# Substitutions in a minibinder against the pyocin activator protein PrtN

The starting design was a 90-residue helical minibinder set mainly against the N-terminal region of PrtN, a pyocin activator protein from Gammaproteobacteria. All structures and binding effects were computed rather than measured.

Target sequence: MRMNTAFLLMAEFETSQIPLSTIAEKYLELTPATAERKAIEGKLKFPTYRMNDSQKSPRIVHVHDLAEYIDKQRELAAKEVERMQFKKK

Starting design: PPFAGWSKQEVAEQFGRILARLFSMLRNGIDPEEVAELLKQIRQLLEVVSLSEIAEPVIEFVKEEYGPADPEFVVDAEAFVRTMEAKYAQ

Modelled complex:
Amino acid sequence: MRMNTAFLLMAEFETSQIPLSTIAEKYLELTPATAERKAIEGKLKFPTYRMNDSQKSPRIVHVHDLAEYIDKQRELAAKEVERMQFKKK
Amino acid sequence: PPFAGWSKQEVAEQFGRILARLFSMLRNGIDPEEVAELLKQIRQLLEVVSLSEIAEPVIEFVKEEYGPADPEFVVDAEAFVRTMEAKYAQ
Repeated sequence: MRMNTAFLLMAEFETSQIPLSTIAEKYLELTPATAERKAIEGKLKFPTYRMNDSQKSPRIVHVHDLAEYIDKQRELAAKEVERMQFKKK
Repeated sequence: PPFAGWSKQEVAEQFGRILARLFSMLRNGIDPEEVAELLKQIRQLLEVVSLSEIAEPVIEFVKEEYGPADPEFVVDAEAFVRTMEAKYAQ
């Protein structure tokens, strides 16, 4: 309800700079490779970045941005449940 | 090794202080290197006393020490500890 999602993400991932690959399957239902491709194409719902210009640098999501995305998804899901229950005859 | 010989209560109090610092950074600006160091210290504390033994003392300390001034932190600190408990149970 009023939980701080960013704080809890730090408990889960033990970092404030979360590799996209570690959240791809759990939070996006994508393989890490697909998540990377979508990030390059600008198709993810949150910003991503590399720490360095190196091609081998992992792509990162800042803990606040991931938390905002998660909170939005929880809000949308809650509204969908209400719609389904309201439309139930 | 850090924290060797500490009592359960000393470990619980330090754990709670680290949580307060992490929470403060979420409000005031994250320093990624400090976050990494603080989370490392939590792992080191858990080498001294298991999370299952320390969870309730940590939550109690946070309530007593920070509750009057920052009740939102108390709620979120408990959730942090429960998230870690669930993670470490797997």

Binder residues Leu19, Leu22, Phe23 and Leu26 in helix 1, with Phe80 in helix 4, covered a hydrophobic patch around target Phe7 and Met10. Binder helix 2 lay along target Glu14 to Gln17, and binder Arg43 and Lys87 formed salt bridges with Glu14.

## 1. Ile30→Tyr + Lys87→His

Ile30, in a binder loop, touched target Ser16. Besides pairing with target Glu14, Lys87 hydrogen-bonded to the backbone of target Ala11 and Glu12. Introducing both substitutions was predicted to lower binding sharply. The variant could not be placed reliably on the target, and the two effects could not be separated.

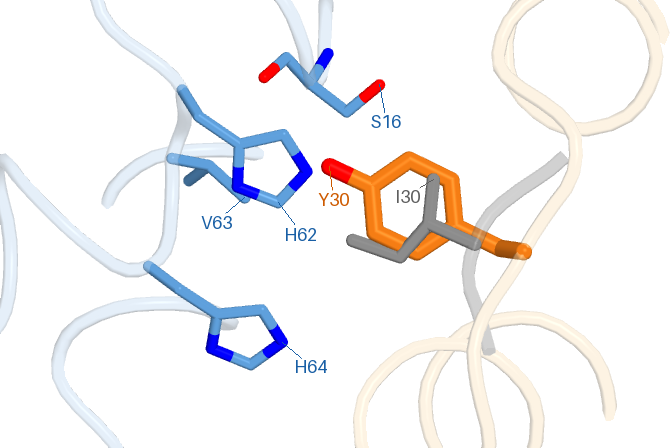
Ile30→Tyr overlaid on the baseline pose, with the old side chain gray, the new one orange, and target Ser16, His62, Val63 and His64 blue. The close-ups each come from a single predicted structure, whose polar contacts are dashed; the text goes by what most predictions agree on, which may be fewer bonds.

## 2. Asp76→Leu + Tyr88→Asn

In helix 4, Asp76 hydrogen-bonded to the backbone of target Asn4 and touched Phe7, while Tyr88 grazed target Glu14. The computed verdict was reduced binding. Leu76 contacted target Met3, Asn4 and Phe7 without the hydrogen bond, and Asn88 made no lasting contact. The lost bond may have contributed, though neither substitution was tested alone.

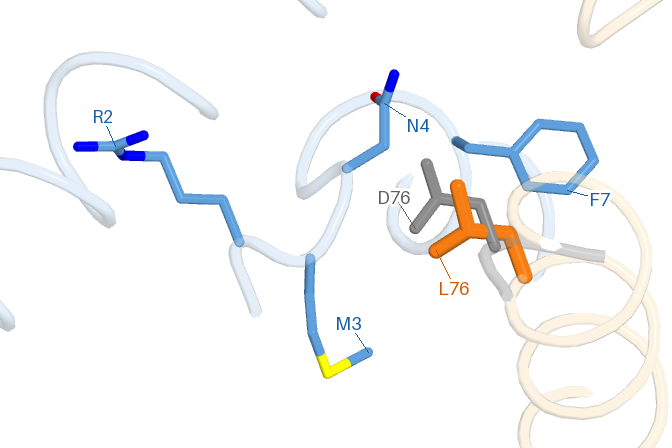
Asp76→Leu beside target Arg2, Met3, Asn4 and Phe7.

## 3. Lys87→His

This variant replaced only the lysine that engaged target Ala11, Glu12 and Glu14. In predicted binding, it was severely impaired, and no dependable complex emerged. Histidine, shorter and mostly neutral, probably could not supply a positive charge to this acidic patch. This substitution alone could account for the outcome of variant 1.

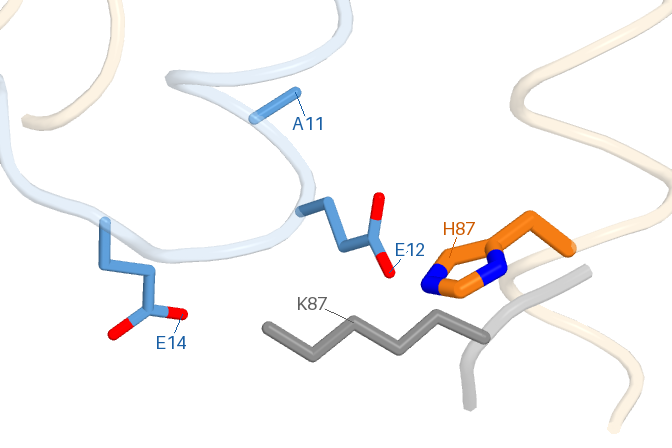
Lys87→His beside target Ala11, Glu12 and Glu14.

## 4. Pro32→Tyr + Met84→Val

Pro32 in helix 2 rested against target Gln17, and Met84 in helix 4 against target Ala11. Together, the changes greatly decreased the binder's modelled affinity. Its position on the target was uncertain, so contacts offered no explanation.

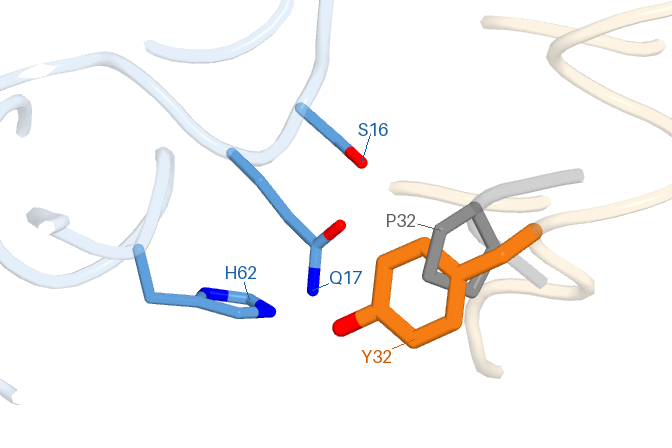
Pro32→Tyr overlaid on the baseline pose near target Ser16, Gln17 and His62.

## 5. Phe80→Ile + Thr83→Met

Phe80 lay against target Phe7, Met10 and Ala11, and its helix 4 neighbour Thr83 also touched Ala11. Introducing the pair was predicted to lower binding steeply, and no reliable arrangement was found. Losing the aromatic ring may have hollowed the hydrophobic centre, although crowding by the longer methionine was also possible.

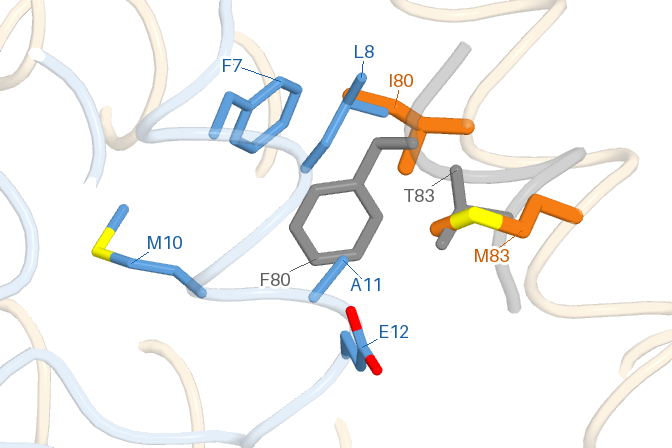
Phe80→Ile + Thr83→Met with target Phe7, Leu8, Met10, Ala11 and Glu12.

## 6. Asp76→Leu + Lys87→Tyr

Both original residues hydrogen-bonded to the target backbone, Asp76 at Asn4 and Lys87 at Ala11 and Glu12. The predicted verdict was greatly reduced binding, with the binder's placement unresolved. Leucine's side chain cannot hydrogen-bond and tyrosine lacks a positive charge, so helix 4 plausibly lost polar anchoring at both sites.

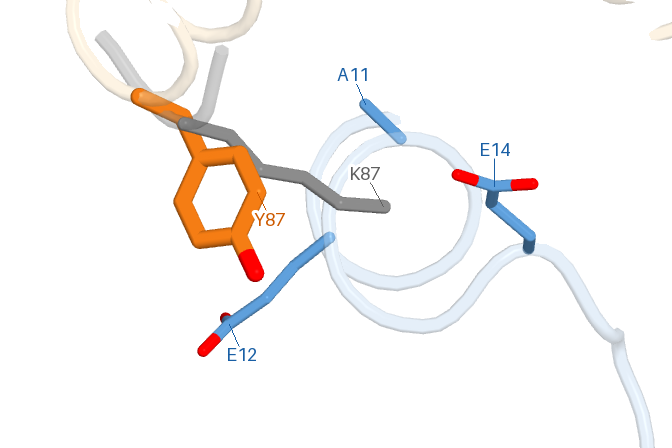
Lys87→Tyr overlaid on the baseline pose near target Ala11, Glu12 and Glu14.

## 7. Asp76→Asn

The aspartate that contacted target Asn4 and Phe7 became its neutral amide. Binding-wise, the variant was predicted to be improved, and it replaced the starting design as the baseline. Asn76 hydrogen-bonded to the backbone of both target Arg2 and Asn4 and touched Met3 and Phe7. Binder Val75 also reached Met3. An amide donates as well as accepts hydrogen bonds, which likely suited this exposed loop backbone.

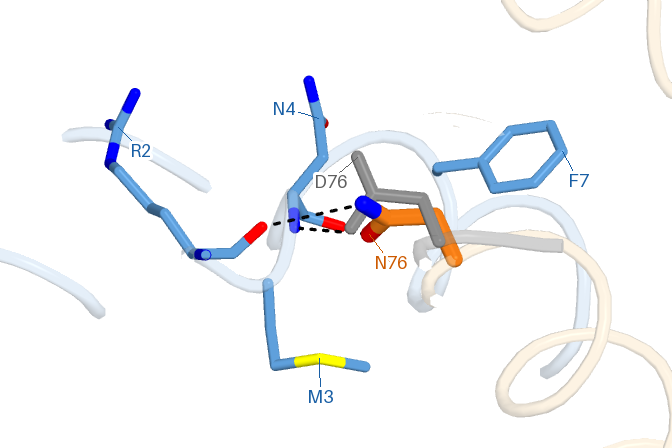
Asp76→Asn beside target Arg2, Met3, Asn4 and Phe7.

## 8. Arg43→His + Ala79→Arg

Arg43 in helix 2 paired with target Glu14, and Ala79 in helix 4 sat against target Leu8. The double change greatly decreased predicted affinity and left no trustworthy model of the complex. A lost salt bridge, a bulky charge beside Leu8, or both could have been responsible.

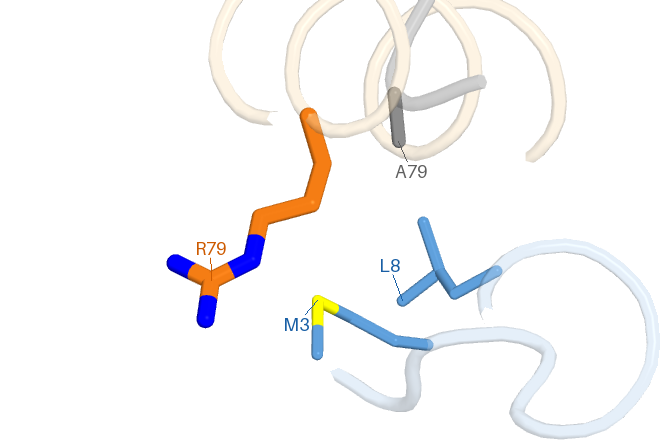
Ala79→Arg near target Met3 and Leu8.

## 9. Val35→Ala + Ala77→Glu

Val35 in helix 2 contacted target Met10 and Ser16, while Ala77 in helix 4 only brushed target Phe7. Introducing these substitutions was expected to lower binding severely. No clear binding mode emerged. Alanine may have left a gap, or glutamate may have brought charge too near the hydrophobic patch.

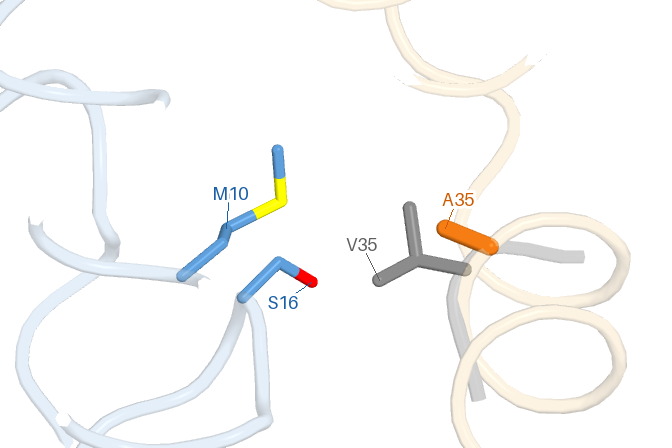
Val35→Ala overlaid on the baseline pose near target Met10 and Ser16.

## 10. Tyr88→Phe

In the Asn76 baseline, Tyr88 hydrogen-bonded to target Glu14. The computed verdict on removing its hydroxyl was essentially unchanged binding, and tyrosine was retained. Phe88 made only glancing contact with Glu14, suggesting that the hydrogen bond had contributed little.

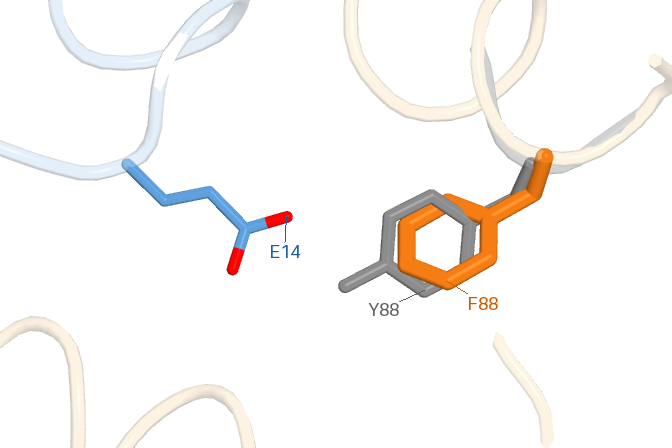
Tyr88→Phe beside target Glu14.

## 11. Phe23→Met + Pro32→Asp

Phe23 lay against target Asn4 and Phe7, and Pro32 against target Gln17. In modelled binding, the variant was improved, and both substitutions entered the baseline. Met23 kept the same partners. Asp32 still touched Gln17 and added hydrogen bonds to target Ser16 and His62, while binder Ile30 also reached His62 and binder Leu22 met target Phe7 and Met10. The new hydrogen bonds were a plausible cause, but this variant isolated neither substitution.

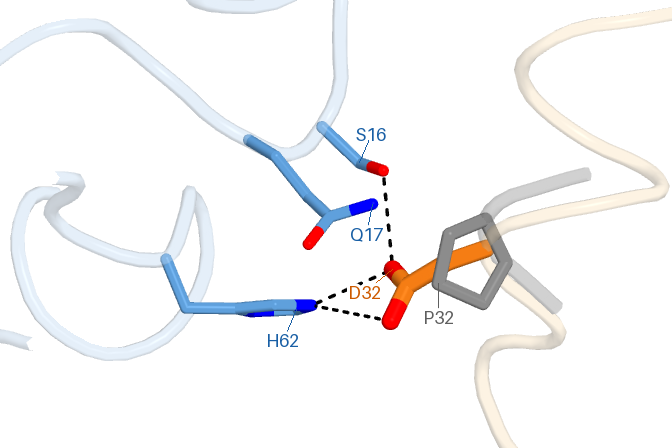
Pro32→Asp with target Ser16, Gln17 and His62.

## 12. Leu26→Ala + Tyr88→Arg

Leu26 covered target Ala6, Phe7 and Met10, and Tyr88 hydrogen-bonded to target Glu14. Within the binder, the paired change increased predicted affinity, and both substitutions were carried forward. Ala26 touched only Phe7, while binder Val35 gained contact with Met10. Arg88 formed a salt bridge with Glu14, as binder Lys87 lost its own bridge and its backbone hydrogen bonds. Arginine may have been better placed for Glu14, or the small alanine may have let the helices settle differently.

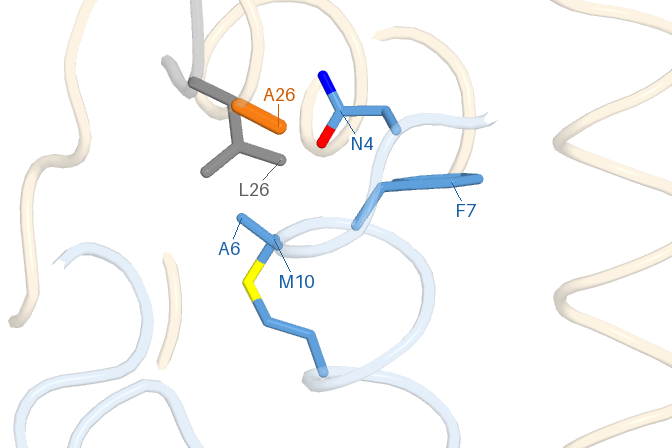
Leu26→Ala with target Asn4, Ala6, Phe7 and Met10.

## 13. Met23→Tyr

Met23 in helix 1 contacted target Asn4 and Phe7. Introducing tyrosine was predicted to leave binding about the same, so methionine stayed. Tyr23 touched only Phe7, and binder Glu72 gained a hydrogen bond to the backbone of target Arg2. Either large side chain apparently covered Phe7 adequately.

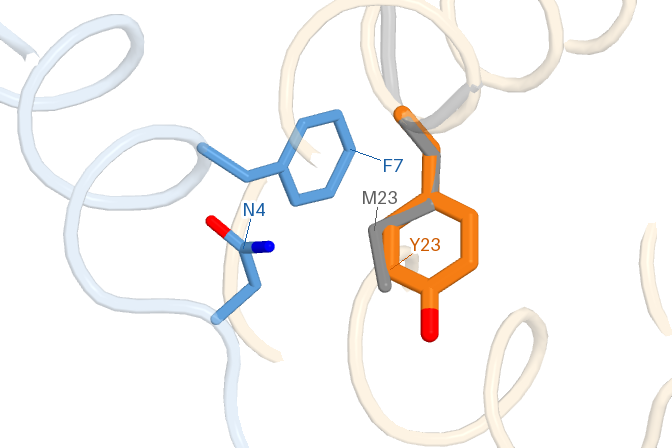
Met23→Tyr beside target Asn4 and Phe7.

## 14. Asp32→Arg + Ala77→Gly

Asp32 hydrogen-bonded to target Ser16 and His62 and touched Gln17, while Ala77 skimmed target Phe7. The modelled verdict was roughly unchanged binding, and the baseline stood. Arg32 leaned on His62 and formed a salt bridge with target Asp65, and Gly77 remained marginal. The new bridge may have offset the lost hydrogen bonds.

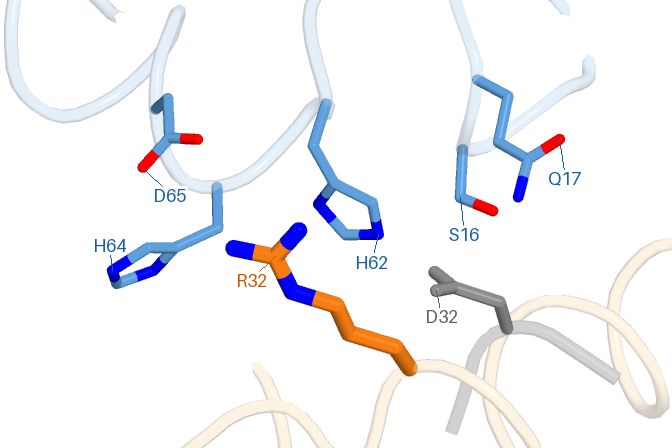
Asp32→Arg with target Ser16, Gln17, His62, His64 and Asp65.

## 15. Leu22→Arg

Leu22 in helix 1 rested against target Phe7 and Met10. Binding-wise, the arginine variant was predicted to be heavily impaired, and it was not kept. Arg22 reached the same residues, so its contacts alone did not explain the drop. The likely cost was burying a charge against nonpolar side chains.

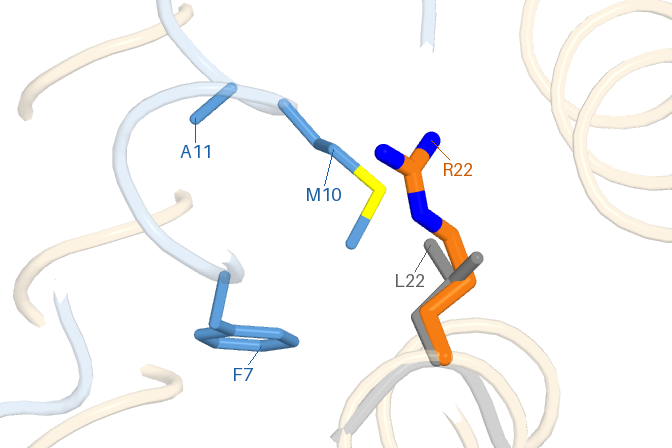
Leu22→Arg with target Phe7, Met10 and Ala11.

## 16. Met23→Phe

The methionine touching target Asn4 and Phe7 was returned to the original phenylalanine. The change did not appreciably alter computed affinity, and the baseline kept Met23. Phe23 contacted both target residues. This tolerance pointed to Asp32 as the likelier source of the gain in variant 11, although the surrounding sequence had since changed.

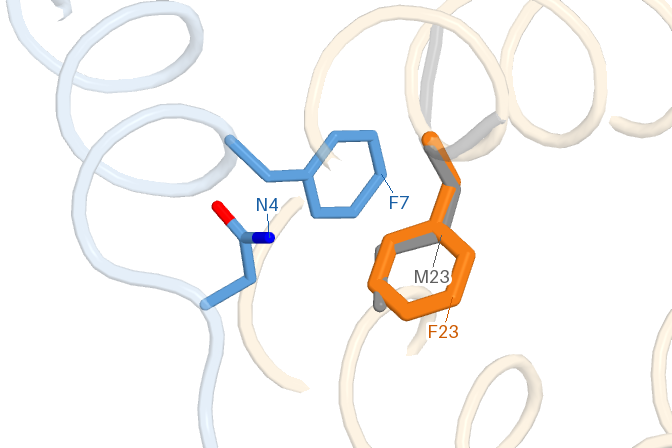
Met23→Phe beside target Asn4 and Phe7.

## The final design and what the predictions favored

Variant 12 was the best design overall, with predicted binding far better than the start. It carried Phe23→Met + Leu26→Ala + Pro32→Asp + Asp76→Asn + Tyr88→Arg.

Final design: PPFAGWSKQEVAEQFGRILARLMSMARNGIDDEEVAELLKQIRQLLEVVSLSEIAEPVIEFVKEEYGPADPEFVVNAEAFVRTMEAKRAQ

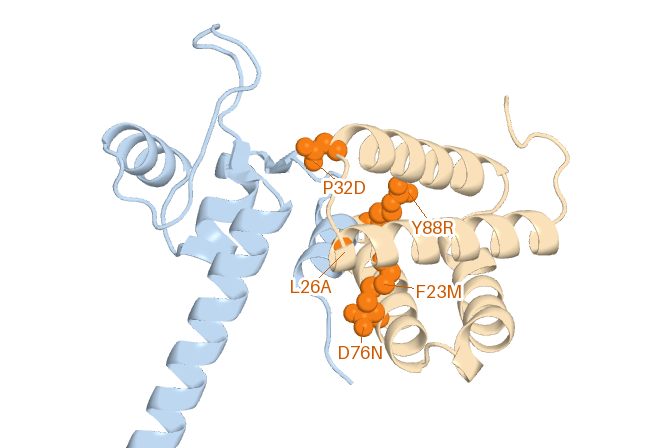
The final complex, with the target pale blue, the binder pale orange and side chains that differ from the start as orange spheres.

The predictions favored a nonpolar centre over target Phe7, Met10 and Ala11, formed by binder Leu19, Leu22, Val35, Phe80 and Met84. Binder position 23 accepted methionine, phenylalanine or tyrosine, and alanine sufficed at 26 alongside Arg88. Around that centre, they favored an amide at 76 for the backbone of target Arg2 and Asn4, aspartate or arginine at 32 near target His62, and long, positive side chains at 43, 87 and 88 facing the acidic patch of target Glu12 and Glu14.

The clearest features to avoid were arginine at binder position 22 and histidine in place of Lys87. Smaller side chains at 35, 80 or 84, leucine at 76, histidine at 43 and charges at 77 or 79 were also disfavored, but only in paired substitutions, so their individual costs remained uncertain.